Client: The site I'm considering has a tyrosine on a target helix, with an arginine beside it and a tryptophan a turn away. The target is a GyrI-like small molecule binding domain-containing protein from Actinomycetes, possibly just one domain of it.

Target sequence: MTDGAALFVRFQGTERDPRGRFPGVFALANRLARSGRLDAAQYRFWRAGNDWYDAHVTDPSQVDPRVYDPDVHPGATAWFKTTSAEPVARVTGYLELLASHGVPCRRVESPSPGRVVYEDADQIVVVPW

My starting minibinder, 63 residues long: GKTPRQRLKEQFEKIFDALLKILEALLNMHESGKYDKKEMERLIKETKEIMAIVRDIFEKIFN

A model of the two together, with the target as the first chain:
Amino acid sequence: MTDGAALFVRFQGTERDPRGRFPGVFALANRLARSGRLDAAQYRFWRAGNDWYDAHVTDPSQVDPRVYDPDVHPGATAWFKTTSAEPVARVTGYLELLASHGVPCRRVESPSPGRVVYEDADQIVVVPW
Amino acid sequence: GKTPRQRLKEQFEKIFDALLKILEALLNMHESGKYDKKEMERLIKETKEIMAIVRDIFEKIFN
């Protein structure tokens, strides 16, 4: 039985943005929605899904306004804890949405993705190693 | 503090969000079947054209 199980998971794209980071699943989905390409059912899913995360998962920037400031925390990215079952499971619908429009998004797991600069029950934000 | 360029970018984000809400409403109305199908399709198309124009302006300013 493996003892090195990943503790953290991030769902991210396969192309780096201008700042050199792979955009997360929510950024990709929001970009897709803003492009006007979703049908009615997909917009309802996206809106309802975002509403669920807004209600059930803390936005780290509302706790620490500097958490994602590139001058303070270069390359900061958020990772779910693998024990955060419902937030992680709900990403599946976003992956299906992105795939239906040809937007690649990968699951990346790590026991230690970087220096932790924020933590709550569901997630960490790290400056990558 | 935010620069004037950053503030302009935020105004474009607000415009995109408003256009998205209009598009979402039109798509829901179309799906409901309660409104003229051809007219809803026309309004959806026109809304997408407006979104494309705004996007082109945004890209000219910031790219």

Consultant: Every structure here is computed, and each verdict reflects a predicted interface, not a measured affinity. Your binder has two main helices, and the model cannot place it on the target with confidence.

Client: What does A18L + M51K do to the binder?

Consultant: Predicted affinity decreases. The first helix gains a bulkier hydrophobic residue, and the second trades methionine for a positive charge. Neither design docks convincingly, so no contact explains the drop.

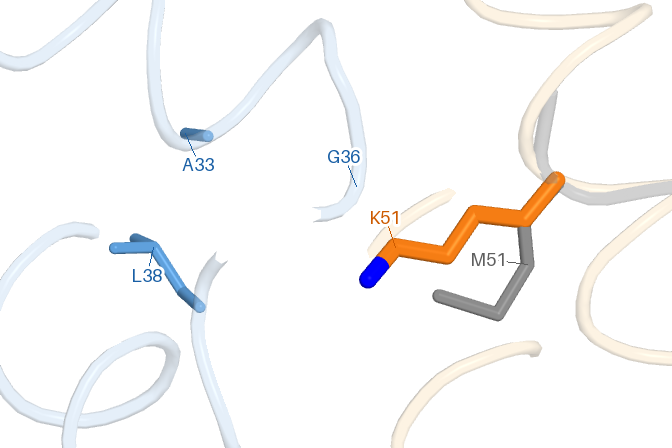
M51K near the target's Ala33, Gly36 and Leu38, with the old binder overlaid on the new pose; in close-ups, old side chains are gray, new ones orange and target residues blue. These views use one predicted model apiece and draw its polar contacts as dashes; the text counts only contacts that most of the models share.

Client: And E13D + L20K + L23D?

Consultant: That variant underperforms the start in silico. It shortens an acid and replaces two first-helix leucines with charged residues. Losing hydrophobic surface may hurt, but the placement is too uncertain to tell.

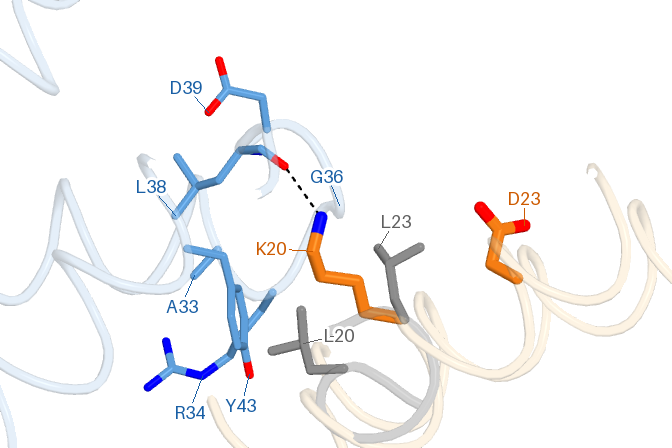
L20K and L23D with the target's Ala33, Arg34, Asp39 and Tyr43.

Client: What about L20E + N28E + I53A?

Consultant: It comes out behind in the prediction, again without a reliable pose. The first helix gains two acids, while the second loses an isoleucine that might help hold the helices together.

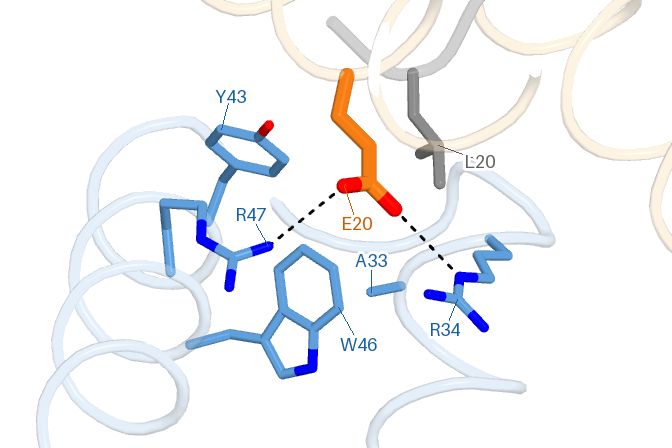
L20E among the target's Arg34, Tyr43, Trp46 and Arg47.

Client: How does L20V + N28Y + M51D fare?

Consultant: Predicted binding is weaker than for the start. Valine keeps binder position 20 hydrophobic, but it is shorter than leucine and, like aspartate, less suited to a helix. Where the new tyrosine points remains unresolved.

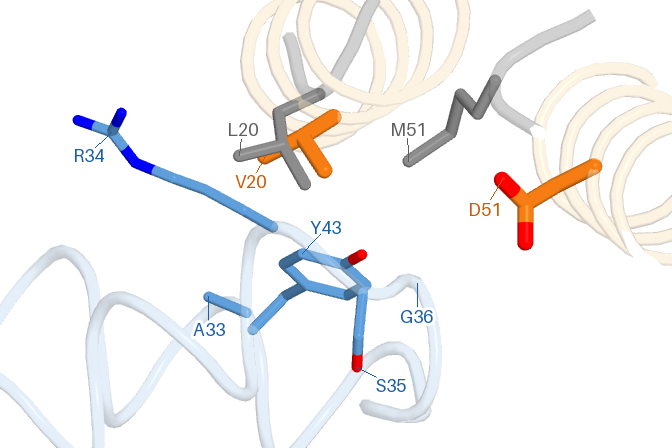
L20V and M51D with the target's Ala33, Arg34, Gly36 and Tyr43.

Client: Suppose the mutations are K21A + L23V + N28V.

Consultant: By the model, that variant is less likely to bind. It removes a charge and puts two beta-branched valines into the first helix, which could destabilize it. No dependable interface emerges.

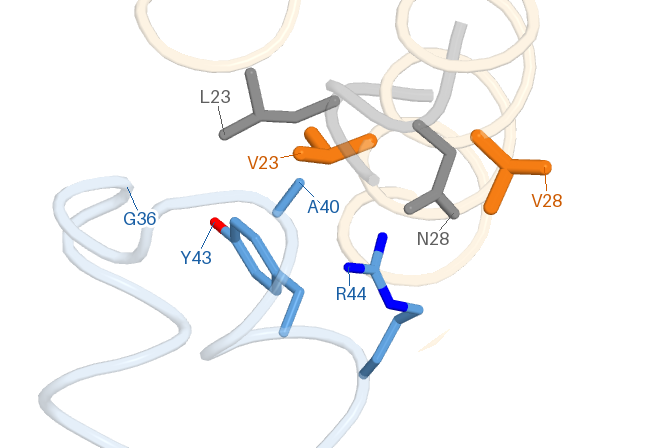
L23V and N28V near the target's Ala40, Tyr43 and Arg44.

Client: What happens with E24D + N28L + K48D?

Consultant: It underperforms in silico, so the start remains the best design so far. The first helix gets a shorter acid and loses an amide, and a charge is reversed on the second. With the docking unsettled, I can't single out a cause.

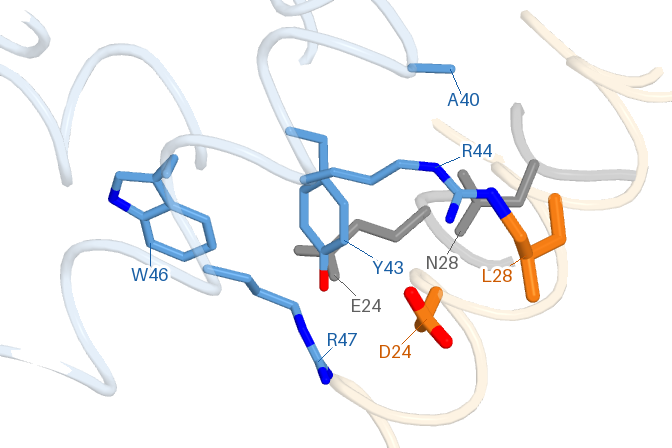
E24D and N28L beside the target's Tyr43, Arg44 and Arg47.

Client: And E13D + L20E + E31Y?

Consultant: Predicted affinity decreases. Along the first helix, one acid shortens, another replaces leucine, and a third gives way to an aromatic ring. That rearrangement yields no trustworthy pose.

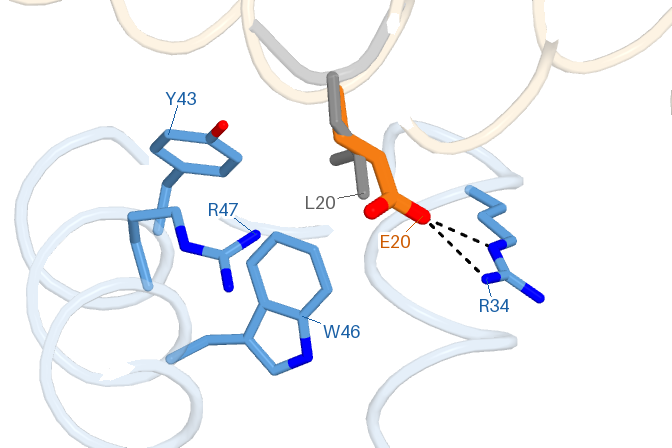
L20E with the target's Arg34, Tyr43 and Trp46, the old binder overlaid on the new pose.

Client: What does the model make of E13P + E24G + E31L?

Consultant: This one falls behind the start in the prediction. The first helix loses three glutamates and takes on proline and glycine, both poor helix formers. Damage to the fold is plausible, though there are no reliable contacts to consult.

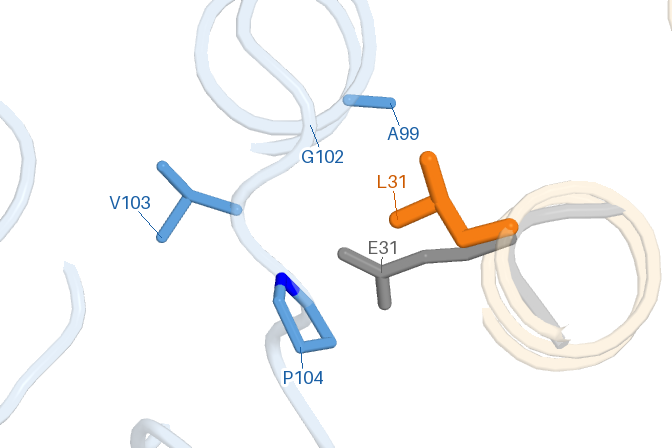
E31L near the target's Ala99, Val103 and Pro104, the old binder overlaid on the new pose.

Client: How about L20D + L23M + E31W?

Consultant: Its predicted binding is weaker. Methionine is a fairly mild substitute for leucine, but the other mutations exchange hydrophobic and acidic character at two points on the first helix. The binder still has no clear position.

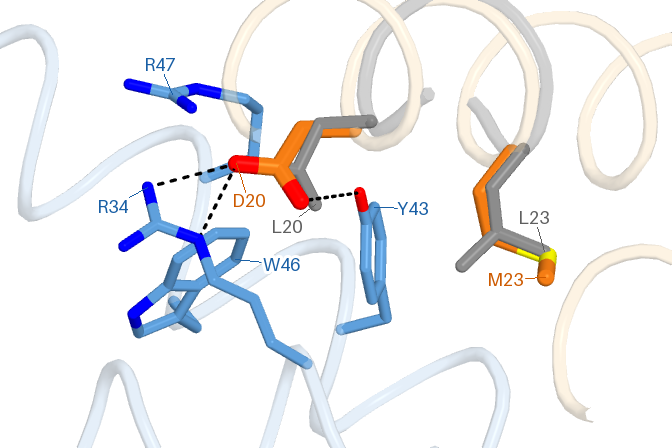
L20D with the target's Arg34, Tyr43 and Trp46, the old binder overlaid on the new pose.

Client: What of E13Q + E24P + N28L?

Consultant: The model rates it less likely to bind than the start. Proline lacks the backbone hydrogen that a helix needs, so it may kink the first helix. That is an inference from chemistry, since the pose stays doubtful.

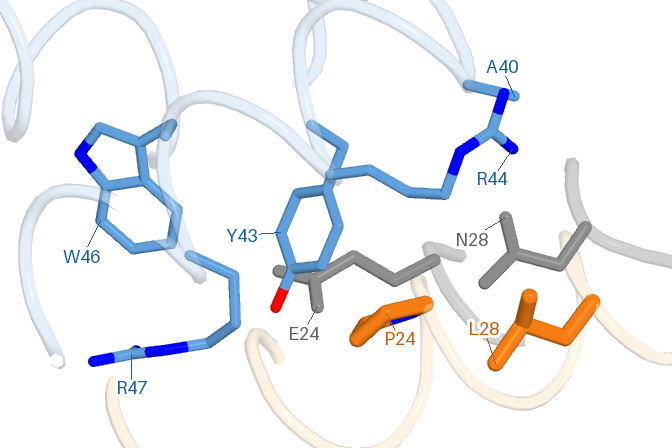
E24P and N28L near the target's Tyr43, Arg44 and Trp46.

Client: And E13D + L23D + K48F?

Consultant: It also underperforms in silico, leaving the start in place. Two aspartates enter the first helix, and a ring that cannot donate hydrogen bonds replaces a lysine on the second. No credible docking shows which matters.

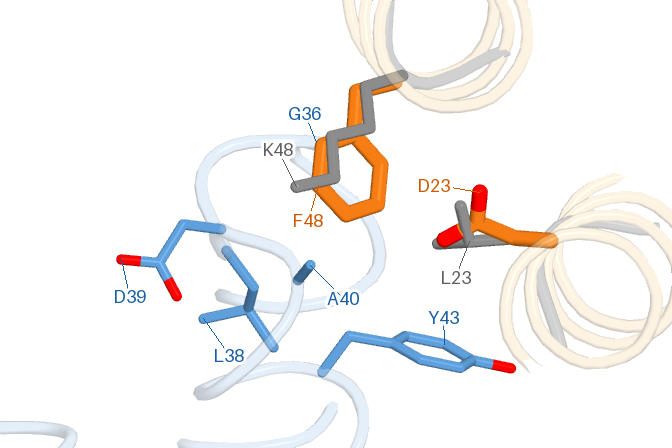
K48F and L23D with the target's Gly36, Leu38 and Tyr43, the old binder overlaid on the new pose.

Client: What does L27I + M51Q do?

Consultant: Predicted affinity increases, making this the best design so far, and both mutations carry forward. The model now places the binder confidently. Its Ile27, on the first helix, rests against the target's Ala40 and Tyr43, a methyl group and a ring that suit a hydrophobic side chain. Its Gln51, on the second helix, lies against the target's loop residue Gly36, whose exposed backbone may welcome a polar neighbor. The mutations arrive together, so neither gets sole credit.

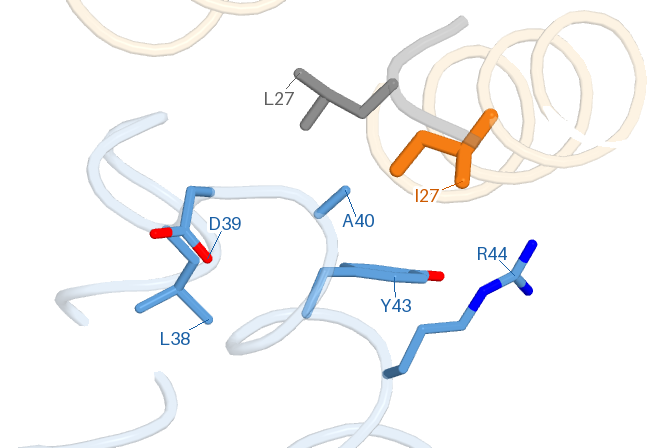
L27I with the target's Leu38, Ala40, Tyr43 and Arg44.

Client: Starting from that design, what about F16D + K48M + Q51Y?

Consultant: Predicted binding is much weaker, and the pose becomes unreliable. In the best design so far, the binder's Phe16 lies against the target's Arg34. The binder's Lys48 and Gln51 both touch the target's Gly36, and the lysine hydrogen bonds to the target's Leu38 backbone. Aspartate lacks the ring's broad surface, methionine cannot donate that bond, and tyrosine may crowd the loop. Any of these could contribute.

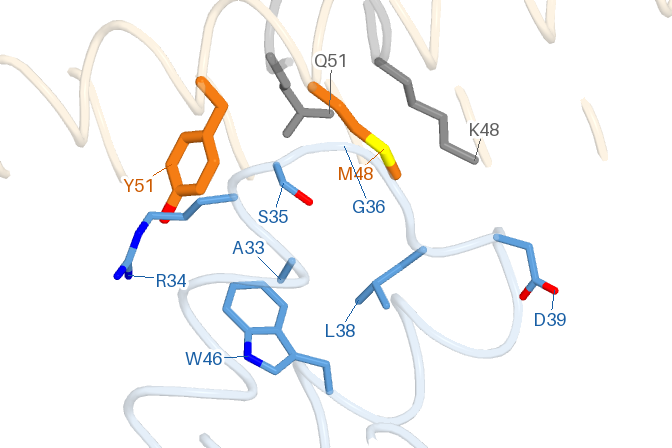
K48M and Q51Y around the target's Ser35, Gly36 and Leu38.

Client: And E13A + E31Q + E59P?

Consultant: It comes out far behind the best design so far in the prediction. Before the change, the binder's Glu13, Glu31 and Glu59 form salt bridges with the target's Arg34, Arg44 and Arg31, respectively. Afterward, the model loses its confident placement. Removing acids from an arginine-rich site is a likely reason, though proline could also disturb the second helix.

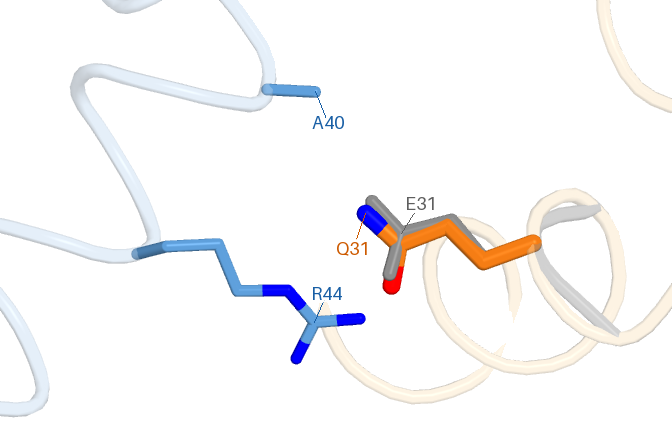
E31Q with the target's Ala40 and Arg44, the variant overlaid on the earlier design's pose.

Client: How does R55Y + D56E + N63G compare?

Consultant: It outperforms by a wide margin in silico and becomes the best design so far, with all three mutations kept. The binder's Arg55, on the second helix, touches the target's Arg31 and Ser35 but holds a positive charge close to the target's Arg31 and Arg34. Tyr55 instead packs against all three, plausibly relieving repulsion and giving the arginines an aromatic face to lie on.

Binder position 56 has no lasting target contact as either acid. At the binder's tail, Asn63 leans on the target's Pro18, which Gly63 only grazes. Meanwhile, the binder's Leu20 gains contact with the target's Tyr43. The tyrosine mutation offers the clearest explanation, but no variant isolates it.

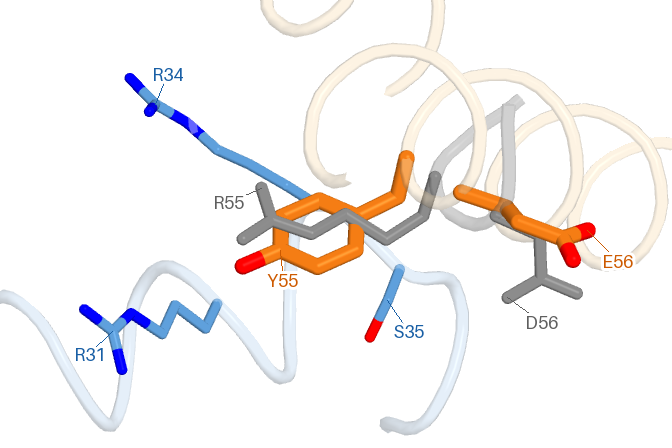
R55Y and D56E with the target's Arg31, Arg34 and Ser35.

Client: From there, what happens with L20K + E31V + A52T?

Consultant: Predicted affinity decreases sharply, and the docking is no longer dependable. The binder's Leu20 sits against the target's Ala33, Tyr43 and Trp46, a hydrophobic patch probably ill suited to lysine's charge. Valine cannot keep the salt bridge from the binder's Glu31 to the target's Arg44. The binder's Ala52 only brushes the target's Ser35, so the effect of threonine is harder to read.

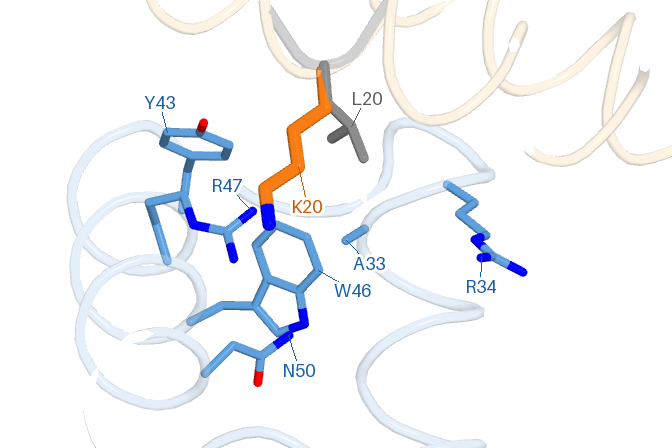
L20K among the target's Ala33, Tyr43, Trp46 and Arg47.

Client: And Q51N + Y55H?

Consultant: By the model, it is far less likely to bind than the best design so far, and its pose is uncertain. Asparagine keeps the amide of the binder's Gln51 but may be too short to reach the target's Gly36. Histidine offers a smaller ring than the binder's Tyr55 to the target's Arg31, Arg34 and Ser35. Similar chemistry does not seem enough, at one position or both.

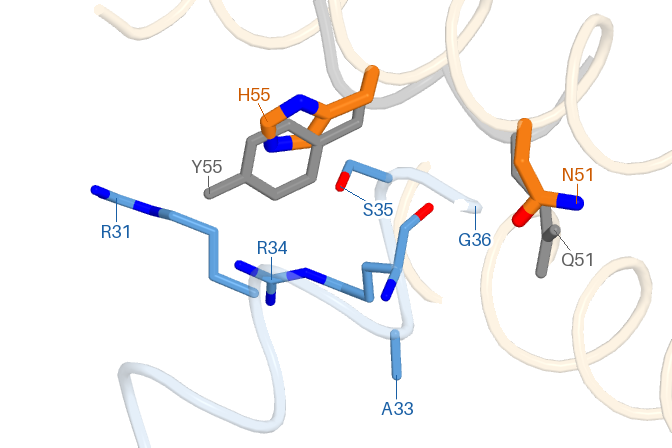
Y55H and Q51N with the target's Arg31, Arg34, Ser35 and Gly36.

Client: Which design is best overall?

Consultant: The one carrying L27I + M51Q + R55Y + D56E + N63G. It comes out far ahead of the start in the prediction, with a confidently modelled interface.

Final sequence: GKTPRQRLKEQFEKIFDALLKILEALINMHESGKYDKKEMERLIKETKEIQAIVYEIFEKIFG

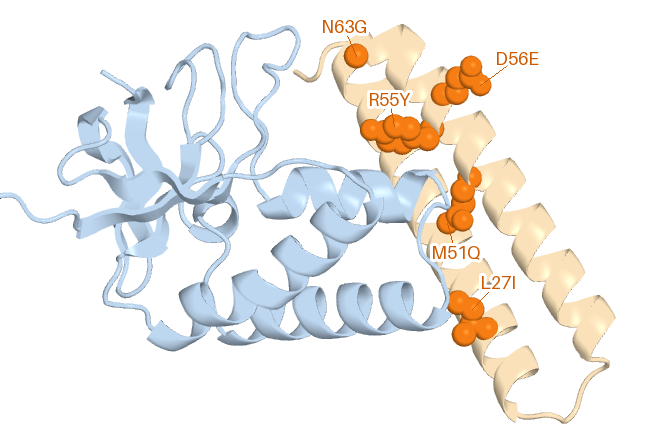
The final complex, with the target pale blue, the binder pale orange and side chains that differ from the start as orange spheres.

Client: So what does this target want from a binder?

Consultant: On the binder's first helix, the predictions favor hydrophobic side chains around the target's Tyr43: Leu20, which also meets Ala33 and Trp46, and Ile27, which also meets Ala40. Polar partners run alongside them. The binder's Glu24 hydrogen bonds to that tyrosine, while its Asn28 hydrogen bonds to the target's Arg44 and its Glu31 forms a salt bridge there.

They also favor aromatic rings against the target's arginines, with the binder's Phe16 on Arg34 and its Tyr55 across Arg31, Arg34 and Ser35. At the target's Gly36 loop, they favor glutamine at binder position 51 and a long hydrogen bond donor, Lys48, reaching the backbone of the target's Leu38.

They lean against charge at binder position 20, positive charge or a smaller ring at 55, stripping away acids that face arginines, and proline within the helices. Every variant combines mutations, so these preferences are inferred rather than established for single positions.